Target, the growth inhibitor PemK from Acetobacteraceae (possibly a single domain of it): PLPDPEPGLVISYEFLWSHEADDGQDRGNKIRPALILLVTTENHEKTVWVSPITHTEPNNEIDGVEIPERVRNFLGLDNKRQWIIVNEINSFRWPGIDVYPLVYSSGTYEYGTIPPKLFDIVKNAQSQNSINPIQRNEIR

Starting design, an 81-residue minibinder: MKVEIEIVYRDRGERRERVFTVELPGDDIAGNIFLIKIFLLNHRDLVRMAERVRIRHKDPDLIEEYRLSIEELQEFVKEVR

Predicted starting complex, target first:
Amino acid sequence: PLPDPEPGLVISYEFLWSHEADDGQDRGNKIRPALILLVTTENHEKTVWVSPITHTEPNNEIDGVEIPERVRNFLGLDNKRQWIIVNEINSFRWPGIDVYPLVYSSGTYEYGTIPPKLFDIVKNAQSQNSINPIQRNEIR
Amino acid sequence: MKVEIEIVYRDRGERRERVFTVELPGDDIAGNIFLIKIFLLNHRDLVRMAERVRIRHKDPDLIEEYRLSIEELQEFVKEVR
Repeated sequence: PLPDPEPGLVISYEFLWSHEADDGQDRGNKIRPALILLVTTENHEKTVWVSPITHTEPNNEIDGVEIPERVRNFLGLDNKRQWIIVNEINSFRWPGIDVYPLVYSSGTYEYGTIPPKLFDIVKNAQSQNSINPIQRNEIR
Repeated sequence: MKVEIEIVYRDRGERRERVFTVELPGDDIAGNIFLIKIFLLNHRDLVRMAERVRIRHKDPDLIEEYRLSIEELQEFVKEVR
């Protein structure tokens, strides 16, 4: 079943990168882990904002925050280096059509929650970036 | 943490108010100002008409509040494309 979304939760999500959207795509090319940054509630419906996690090292150090090995292990991410990309954001109504179950478990959509100290580093990196969130379509 | 973000704005001469409930990481408003600005990018139309943006803890017993500079916020939303 889908979890209740909360800041810090890492979900399995088909993230749409800004360059993909600029190319005219309305869905991302790949399902990946994504970090929930904030959640809003209106009329009992939730909207979430997420940043993606990638194996690709960012070109600029301030664009991403590396996830420490201990945290990757805790979350059940693979054991390759991975970064939260802080200047790419999608927003969508929960539960969005782009949220997918984990490959290894048909009933689970989330990896886990990142530690608060890591989230503080993410917030600091985000404040140094120019960010324009992509609001995802509810229907395709 | 949960906050209420209150936007007081003027629409065709009439003062109106919109209140959003937002869940944010951590436990203080000041540490979340940039995330709040990111949220407000989805409400540019309200921000353009805004006279006041105030953030308070949703728990009324917690007295921390923060007021955003309207001029700075309006410039921020103009700069983002």

The site centred on a target strand running from Leu37 to Glu42. The binder's second strand paired with it through backbone hydrogen bonds, and binder Arg18 formed a salt bridge with target Glu42. The binder's first helix lay across target Leu38, Trp49 and the helix bearing Lys123, and reached the loop around Asn132.

Every structure and binding outcome here came from computation, not from experiment. Each mutant of the binder was compared with the reference, meaning the best design up to that point, initially the starting design.

## Mutant 1: positions 20, 23, 25 and 38

Swapping phenylalanine 20 to leucine, glutamate 23 to asparagine, proline 25 to arginine and isoleucine 38 to valine was a large predicted loss for binding. Binder Asn23 removed a like-charge pairing with target Glu6, and binder Arg25 hydrogen-bonded to the backbone of target Ile114. However, the shorter Val38 only grazed target Ile89, and binder Val22 and Leu35 came off target Leu38. Looser hydrophobic packing may have outweighed the polar gains, though no single swap could be blamed.

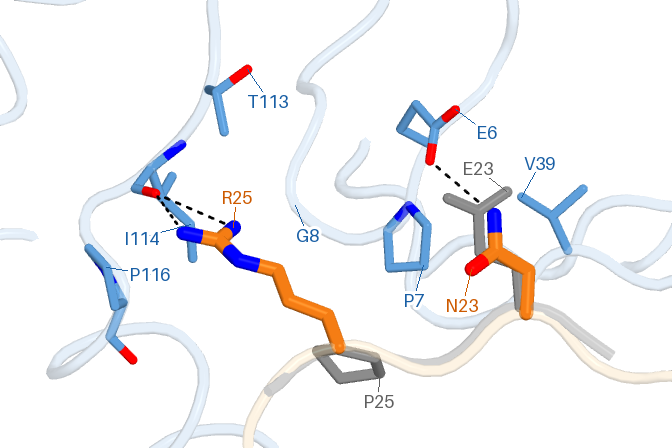
Proline 25 to arginine and glutamate 23 to asparagine near target Glu6, Pro7, Val39 and Ile114, with old side chains gray, new ones orange and target residues blue. In every panel, a dashed line is a polar contact in that particular model; the text counts only contacts that most of the models share.

## Mutant 2: position 41

At a quick look, leucine 41 to methionine seemed to hurt predicted binding. In the binder's first helix, leucine had rested on target Pro133, while methionine reached both Pro133 and Asn132. The wider contact did not explain the loss, although a flexible side chain may cost more to hold in place.

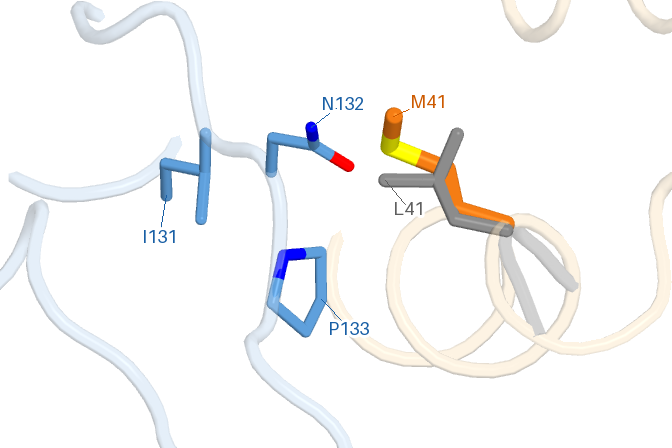
Leucine 41 to methionine beside target Ile131, Asn132 and Pro133.

## Mutant 3: position 34

Incorporating phenylalanine 34 to tyrosine reduced predicted affinity. The ring, also on the first helix, still lay against target Gln126, Ser127 and Ile131, and its new hydroxyl bonded to the backbone of target Asn129. Meanwhile, binder Val22 lost target Leu38. A hydroxyl must shed water to make such a bond, so it may have added little to offset the lost packing.

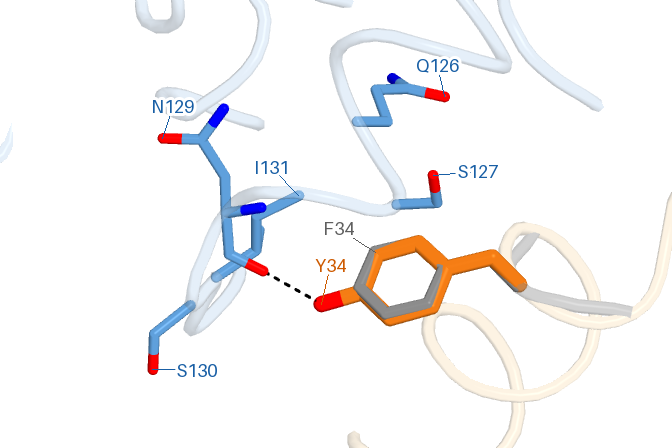
Phenylalanine 34 to tyrosine among target Gln126, Ser127, Asn129 and Ile131.

## Mutant 4: position 35

When it came to leucine 35 to phenylalanine, modelled binding got much worse. Leucine had reached from the first helix to target Leu38 and Lys123. The mutant could not be placed reliably on the target, so its contacts were unknown. Plausibly, the space was too tight for a rigid aromatic ring.

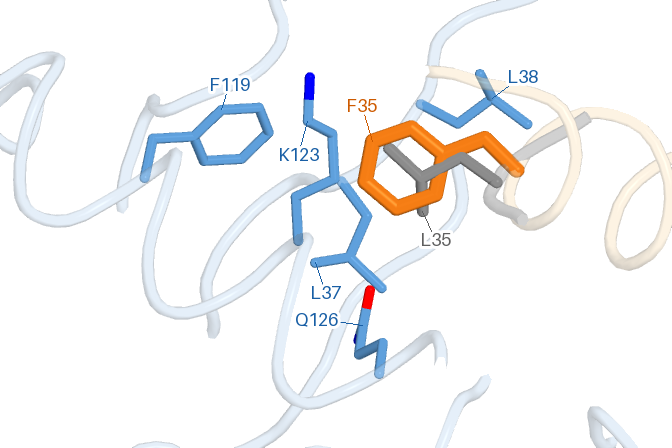
Leucine 35 to phenylalanine with target Leu37, Leu38, Phe119, Lys123 and Gln126.

## Mutant 5: position 39

Phenylalanine 39 to isoleucine was a large loss for computed binding. Both side chains touched target Leu38, Thr40 and Trp49, but their neighbours shifted. Binder Ile38 gained target Leu38 as binder Val22 and Leu24 lost it, and binder Pro25 left target Lys123. Isoleucine is shorter and branches next to the backbone, which may have altered how the helix and strand settled together.

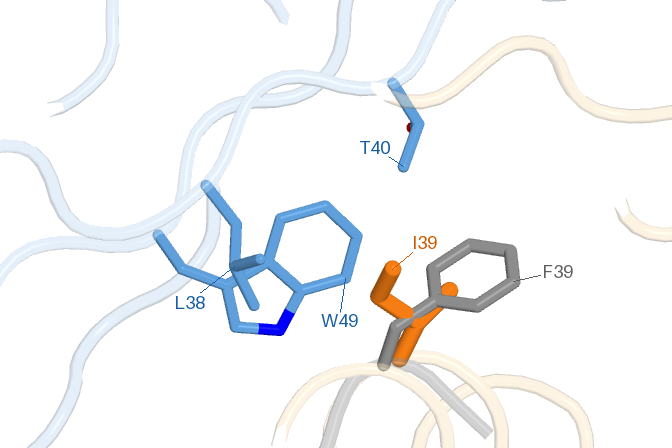
Phenylalanine 39 to isoleucine against target Leu38, Thr40 and Trp49.

## Mutant 6: positions 20, 21, 23 and 41

On first pass, phenylalanine 20 to leucine, threonine 21 to isoleucine, glutamate 23 to isoleucine and leucine 41 to tyrosine seemed to hurt predicted binding badly. Binder Ile21 and Ile23 preserved the backbone bonds to target Thr41 and Val39, and the like-charge pairing with target Glu6 disappeared. Binder Leu20 still only brushed target Glu42, and binder Tyr41 still met target Pro133. Such similar contacts left the drop unexplained.

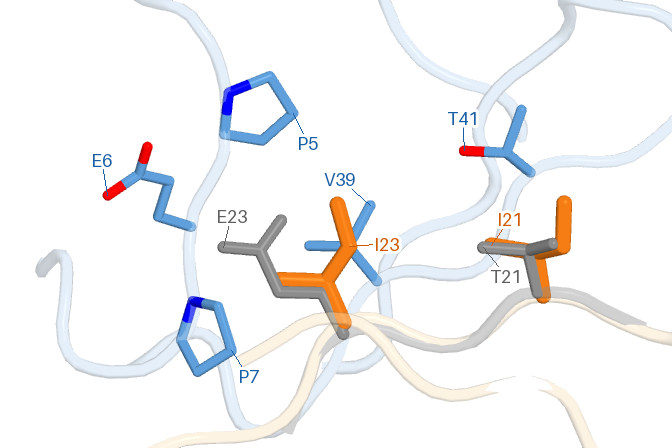
Glutamate 23 to isoleucine and threonine 21 to isoleucine along target Glu6, Pro7, Val39 and Thr41.

## Mutant 7: position 25

Incorporating proline 25 to methionine boosted predicted affinity, and this mutant became the reference. In the loop after the binder's second strand, proline had packed against target Pro7, Phe119 and Lys123. Methionine kept Pro7 and Phe119, reached Pro116 and made a backbone hydrogen bond to Lys123.

Nearby, binder Asp27 and Asp28 engaged target Asp120, although binder Leu24 lost target Leu38 and binder Ile38 traded target Ile89 for Ile131. Removing proline's ring may have let the loop resettle while a longer nonpolar side chain covered the hydrophobic patch.

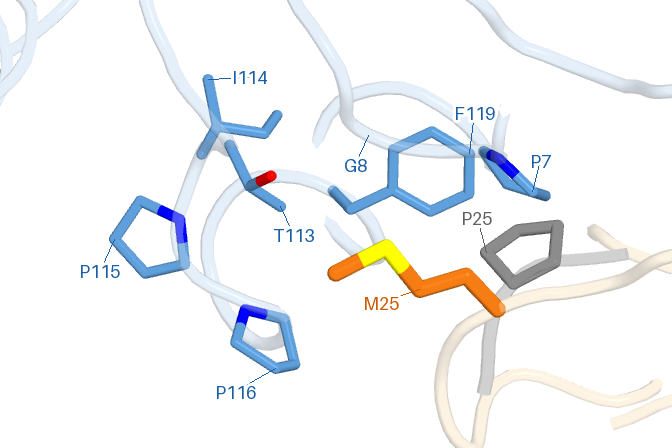
Proline 25 to methionine near target Pro7, Pro116 and Phe119.

## Mutant 8: position 31

As for glycine 31 to glutamate, predicted binding got worse. Both residues, early in the first helix, merely skimmed target Lys123, and no salt bridge formed. Elsewhere, binder Met25 lost target Pro116, binder Asp27 lost its bond to target Asp120, and binder Glu23 sat near the like-charged target Glu6. The cost may therefore have been indirect.

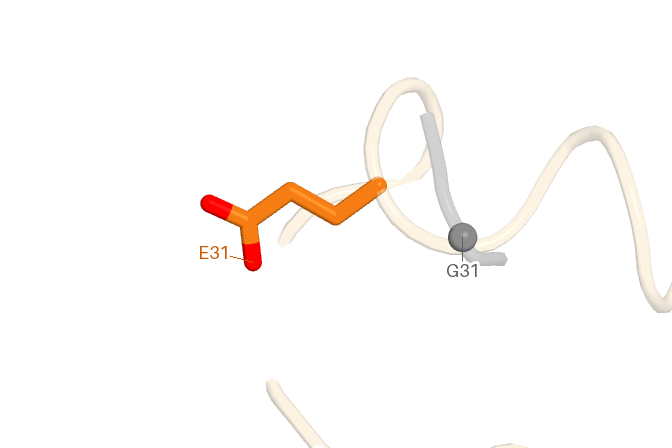
Glycine 31 to glutamate, with the old binder laid onto the new pose and no target residue close enough to draw.

## Mutant 9: positions 25, 28, 35 and 42

Methionine 25 to isoleucine, aspartate 28 to tyrosine, leucine 35 to valine and asparagine 42 to tyrosine together made a large predicted loss for binding. Binder Ile25 fell short of target Pro116, and binder Tyr28 abandoned target Asp120 without finding a steady partner. Binder Val35 touched target Leu38 in place of Leu37, while binder Tyr42 kept target Trp49 and Gln135 but lacked asparagine's hydrogen bond to Ser91. Any of these changes could have contributed.

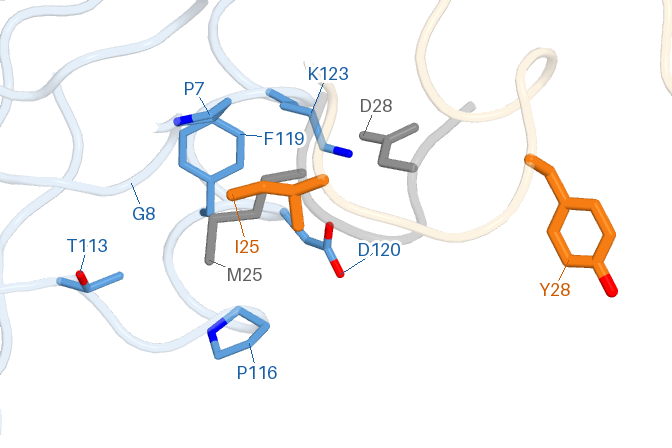
Methionine 25 to isoleucine and aspartate 28 to tyrosine near target Pro7, Pro116, Phe119, Asp120 and Lys123.

## Mutant 10: positions 18, 28, 34 and 41

At a glance, arginine 18 to lysine, aspartate 28 to threonine, phenylalanine 34 to tyrosine and leucine 41 to methionine seemed to hurt modelled binding severely. Binder Lys18 kept the salt bridge to target Glu42, and binder Thr28 hydrogen-bonded to target Asp120 but no longer packed against it. Binder Tyr34 and Met41 repeated their earlier contacts. Each of those two had been unfavorable alone, so their costs may have accumulated.

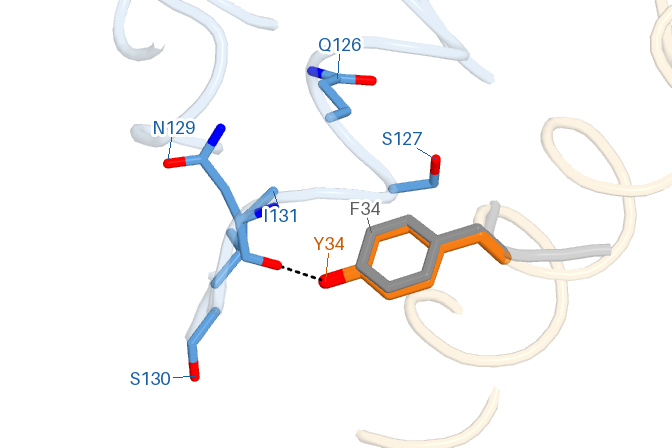
Phenylalanine 34 to tyrosine beside target Gln126, Ser127, Asn129 and Ile131.

## Mutant 11: position 34

Incorporating phenylalanine 34 to asparagine lowered predicted affinity. The small amide kept target Ser127 but lost Gln126 and Ile131. Binder Leu24 and Ile38 picked up packing, yet the binder's hydrogen bonds from Asp27 to target Asp120 and from Asn42 to target Ser91 vanished. Taken with the tyrosine result, this suggested a preference for a large, wholly nonpolar side chain.

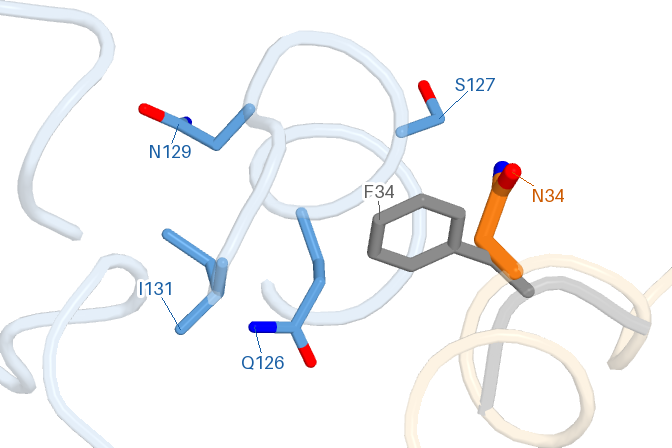
Phenylalanine 34 to asparagine near target Gln126, Ser127 and Ile131.

## Mutant 12: position 80

With valine 80 to asparagine, predicted binding stayed about where it was, and the reference was kept. Valine, in the binder's tail, had leaned on target Asn132, whereas asparagine lightly brushed Ser130, Ile131 and Asn132. That packing apparently contributed little.

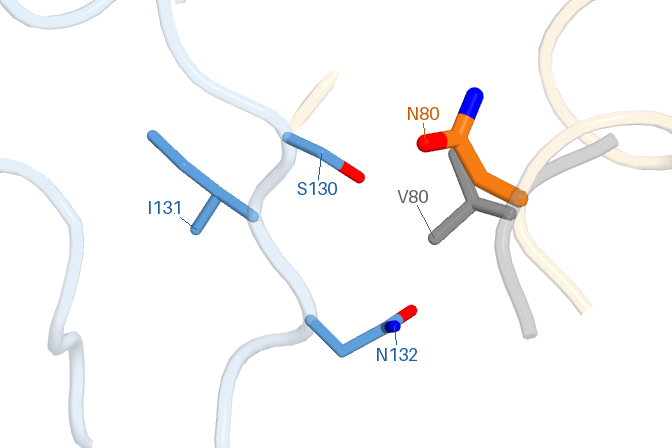
Valine 80 to asparagine beside target Ser130, Ile131 and Asn132.

## Mutant 13: position 81

Arginine 81 to glutamine was essentially binding-neutral in the prediction and was not retained. The binder's terminal residue hardly met target Asn132 in either form, so its positive charge probably did little at the interface.

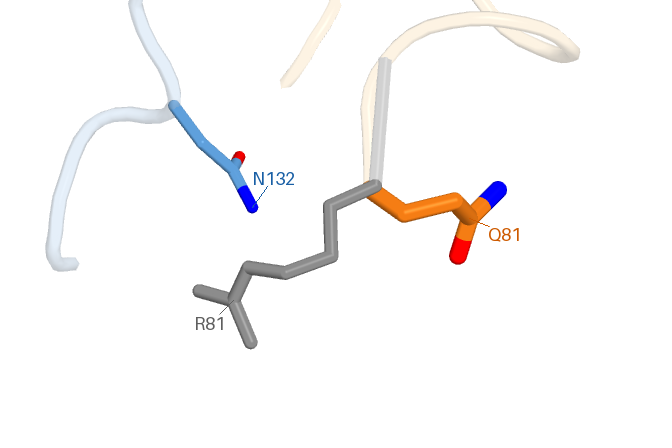
Arginine 81 to glutamine near target Asn132.

## Mutant 14: position 25

On a quick pass, methionine 25 to leucine seemed neutral for predicted binding, and methionine stayed. Leucine preserved the packing on target Pro7 and Phe119 and the backbone bond to Lys123, but missed Pro116. Reaching Pro116 was thus probably not the main reason methionine had outperformed proline.

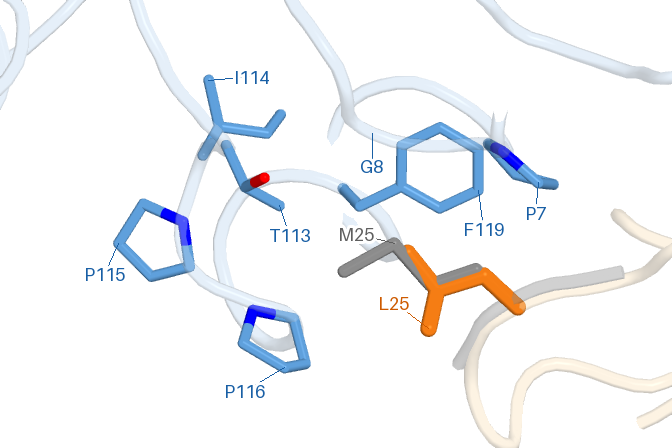
Methionine 25 to leucine near target Pro7, Pro116 and Phe119.

## Mutant 15: position 23

Incorporating glutamate 23 to tyrosine did not appreciably alter predicted affinity, so glutamate remained. Both residues lay against target Pro7 and Val39 and bonded to Val39 backbone to backbone. Strand pairing needs no particular side chain, which may explain the tolerance.

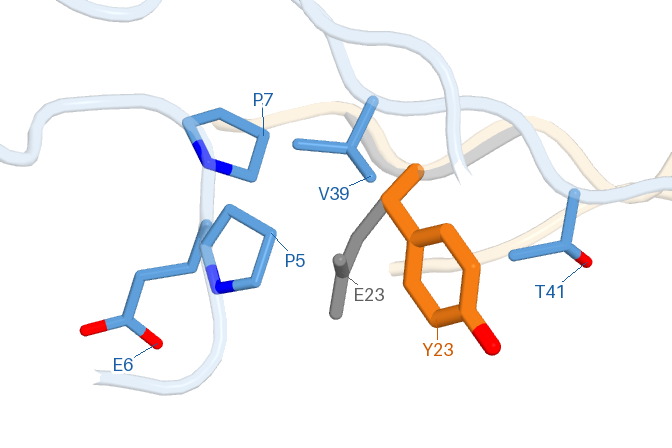
Glutamate 23 to tyrosine alongside target Glu6, Pro7 and Val39.

## Mutant 16: positions 31, 39, 43 and 80

When it came to glycine 31 to glutamate, phenylalanine 39 to methionine, histidine 43 to tyrosine and valine 80 to asparagine, predicted binding got better, and all four swaps entered the reference. Binder Met39 held target Leu38, Thr40 and Trp49, perhaps conforming to them more readily than the branched isoleucine had. Binder Tyr43 grazed target Trp49, where histidine had lacked a steady contact. Binder Asn80 now hydrogen-bonded to target Ser130 and the backbone of Ile131.

Against this, binder Glu31 sat near the like-charged target Asp120, and the binder again lost the Met25 contact with target Pro116 and the Asp27 bond to target Asp120. Since Glu31 alone had been unfavorable and Asn80 alone neutral, the predicted gain could be credited only to the combination.

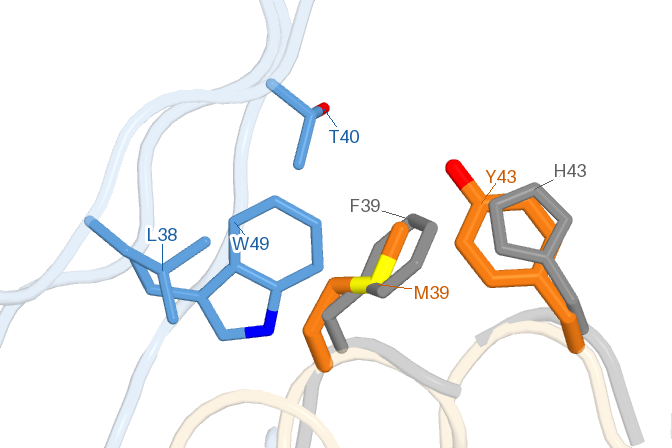
Phenylalanine 39 to methionine and histidine 43 to tyrosine near target Leu38, Thr40 and Trp49.

## The resulting design

Mutant 16 was the best design overall. It carried Met25, Glu31, Met39, Tyr43 and Asn80, had a confidently modelled interface, and was predicted to bind better than the start.

Final sequence: MKVEIEIVYRDRGERRERVFTVELMGDDIAENIFLIKIMLLNYRDLVRMAERVRIRHKDPDLIEEYRLSIEELQEFVKENR

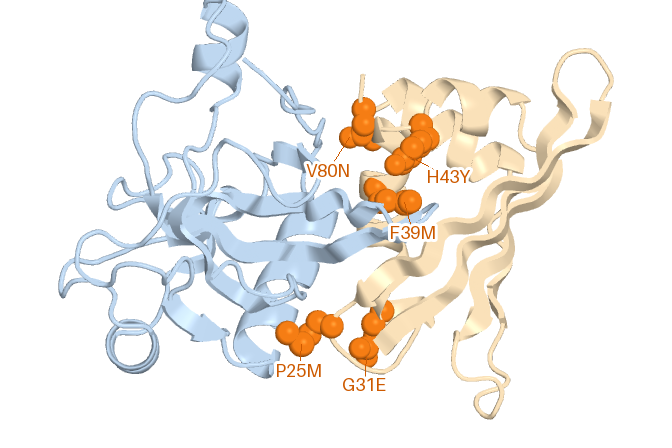
The whole final complex, with the target pale blue, the binder pale orange and side chains that differ from the start as orange spheres.

## What the target wanted

The predictions favored a binder strand paired with target Val39 and Thr41, beside hydrophobic packing on target Leu38 from binder Val22, Leu24, Leu35 and Met39. Binder position 25 did best with methionine or leucine over target Pro7 and Phe119. Phenylalanine was preferred at 34, leucine at 35 and 41, and either phenylalanine or, within the final combination, methionine at 39.

Polar links persisted around this core, from binder Arg18, Asn32, Asn42 and Arg44 to target Glu42, Lys123, Ser91 and Asn132 respectively, though none was tested alone. Binder positions 23, 80 and 81 tolerated the single swaps tried.

The predictions argued against phenylalanine at binder position 35, isoleucine at 39, tyrosine or asparagine at 34, methionine at 41, and glutamate at 31 on its own. They did not reliably reward an extra contact or hydrogen bond, particularly when packing around target Leu38 was lost along the way.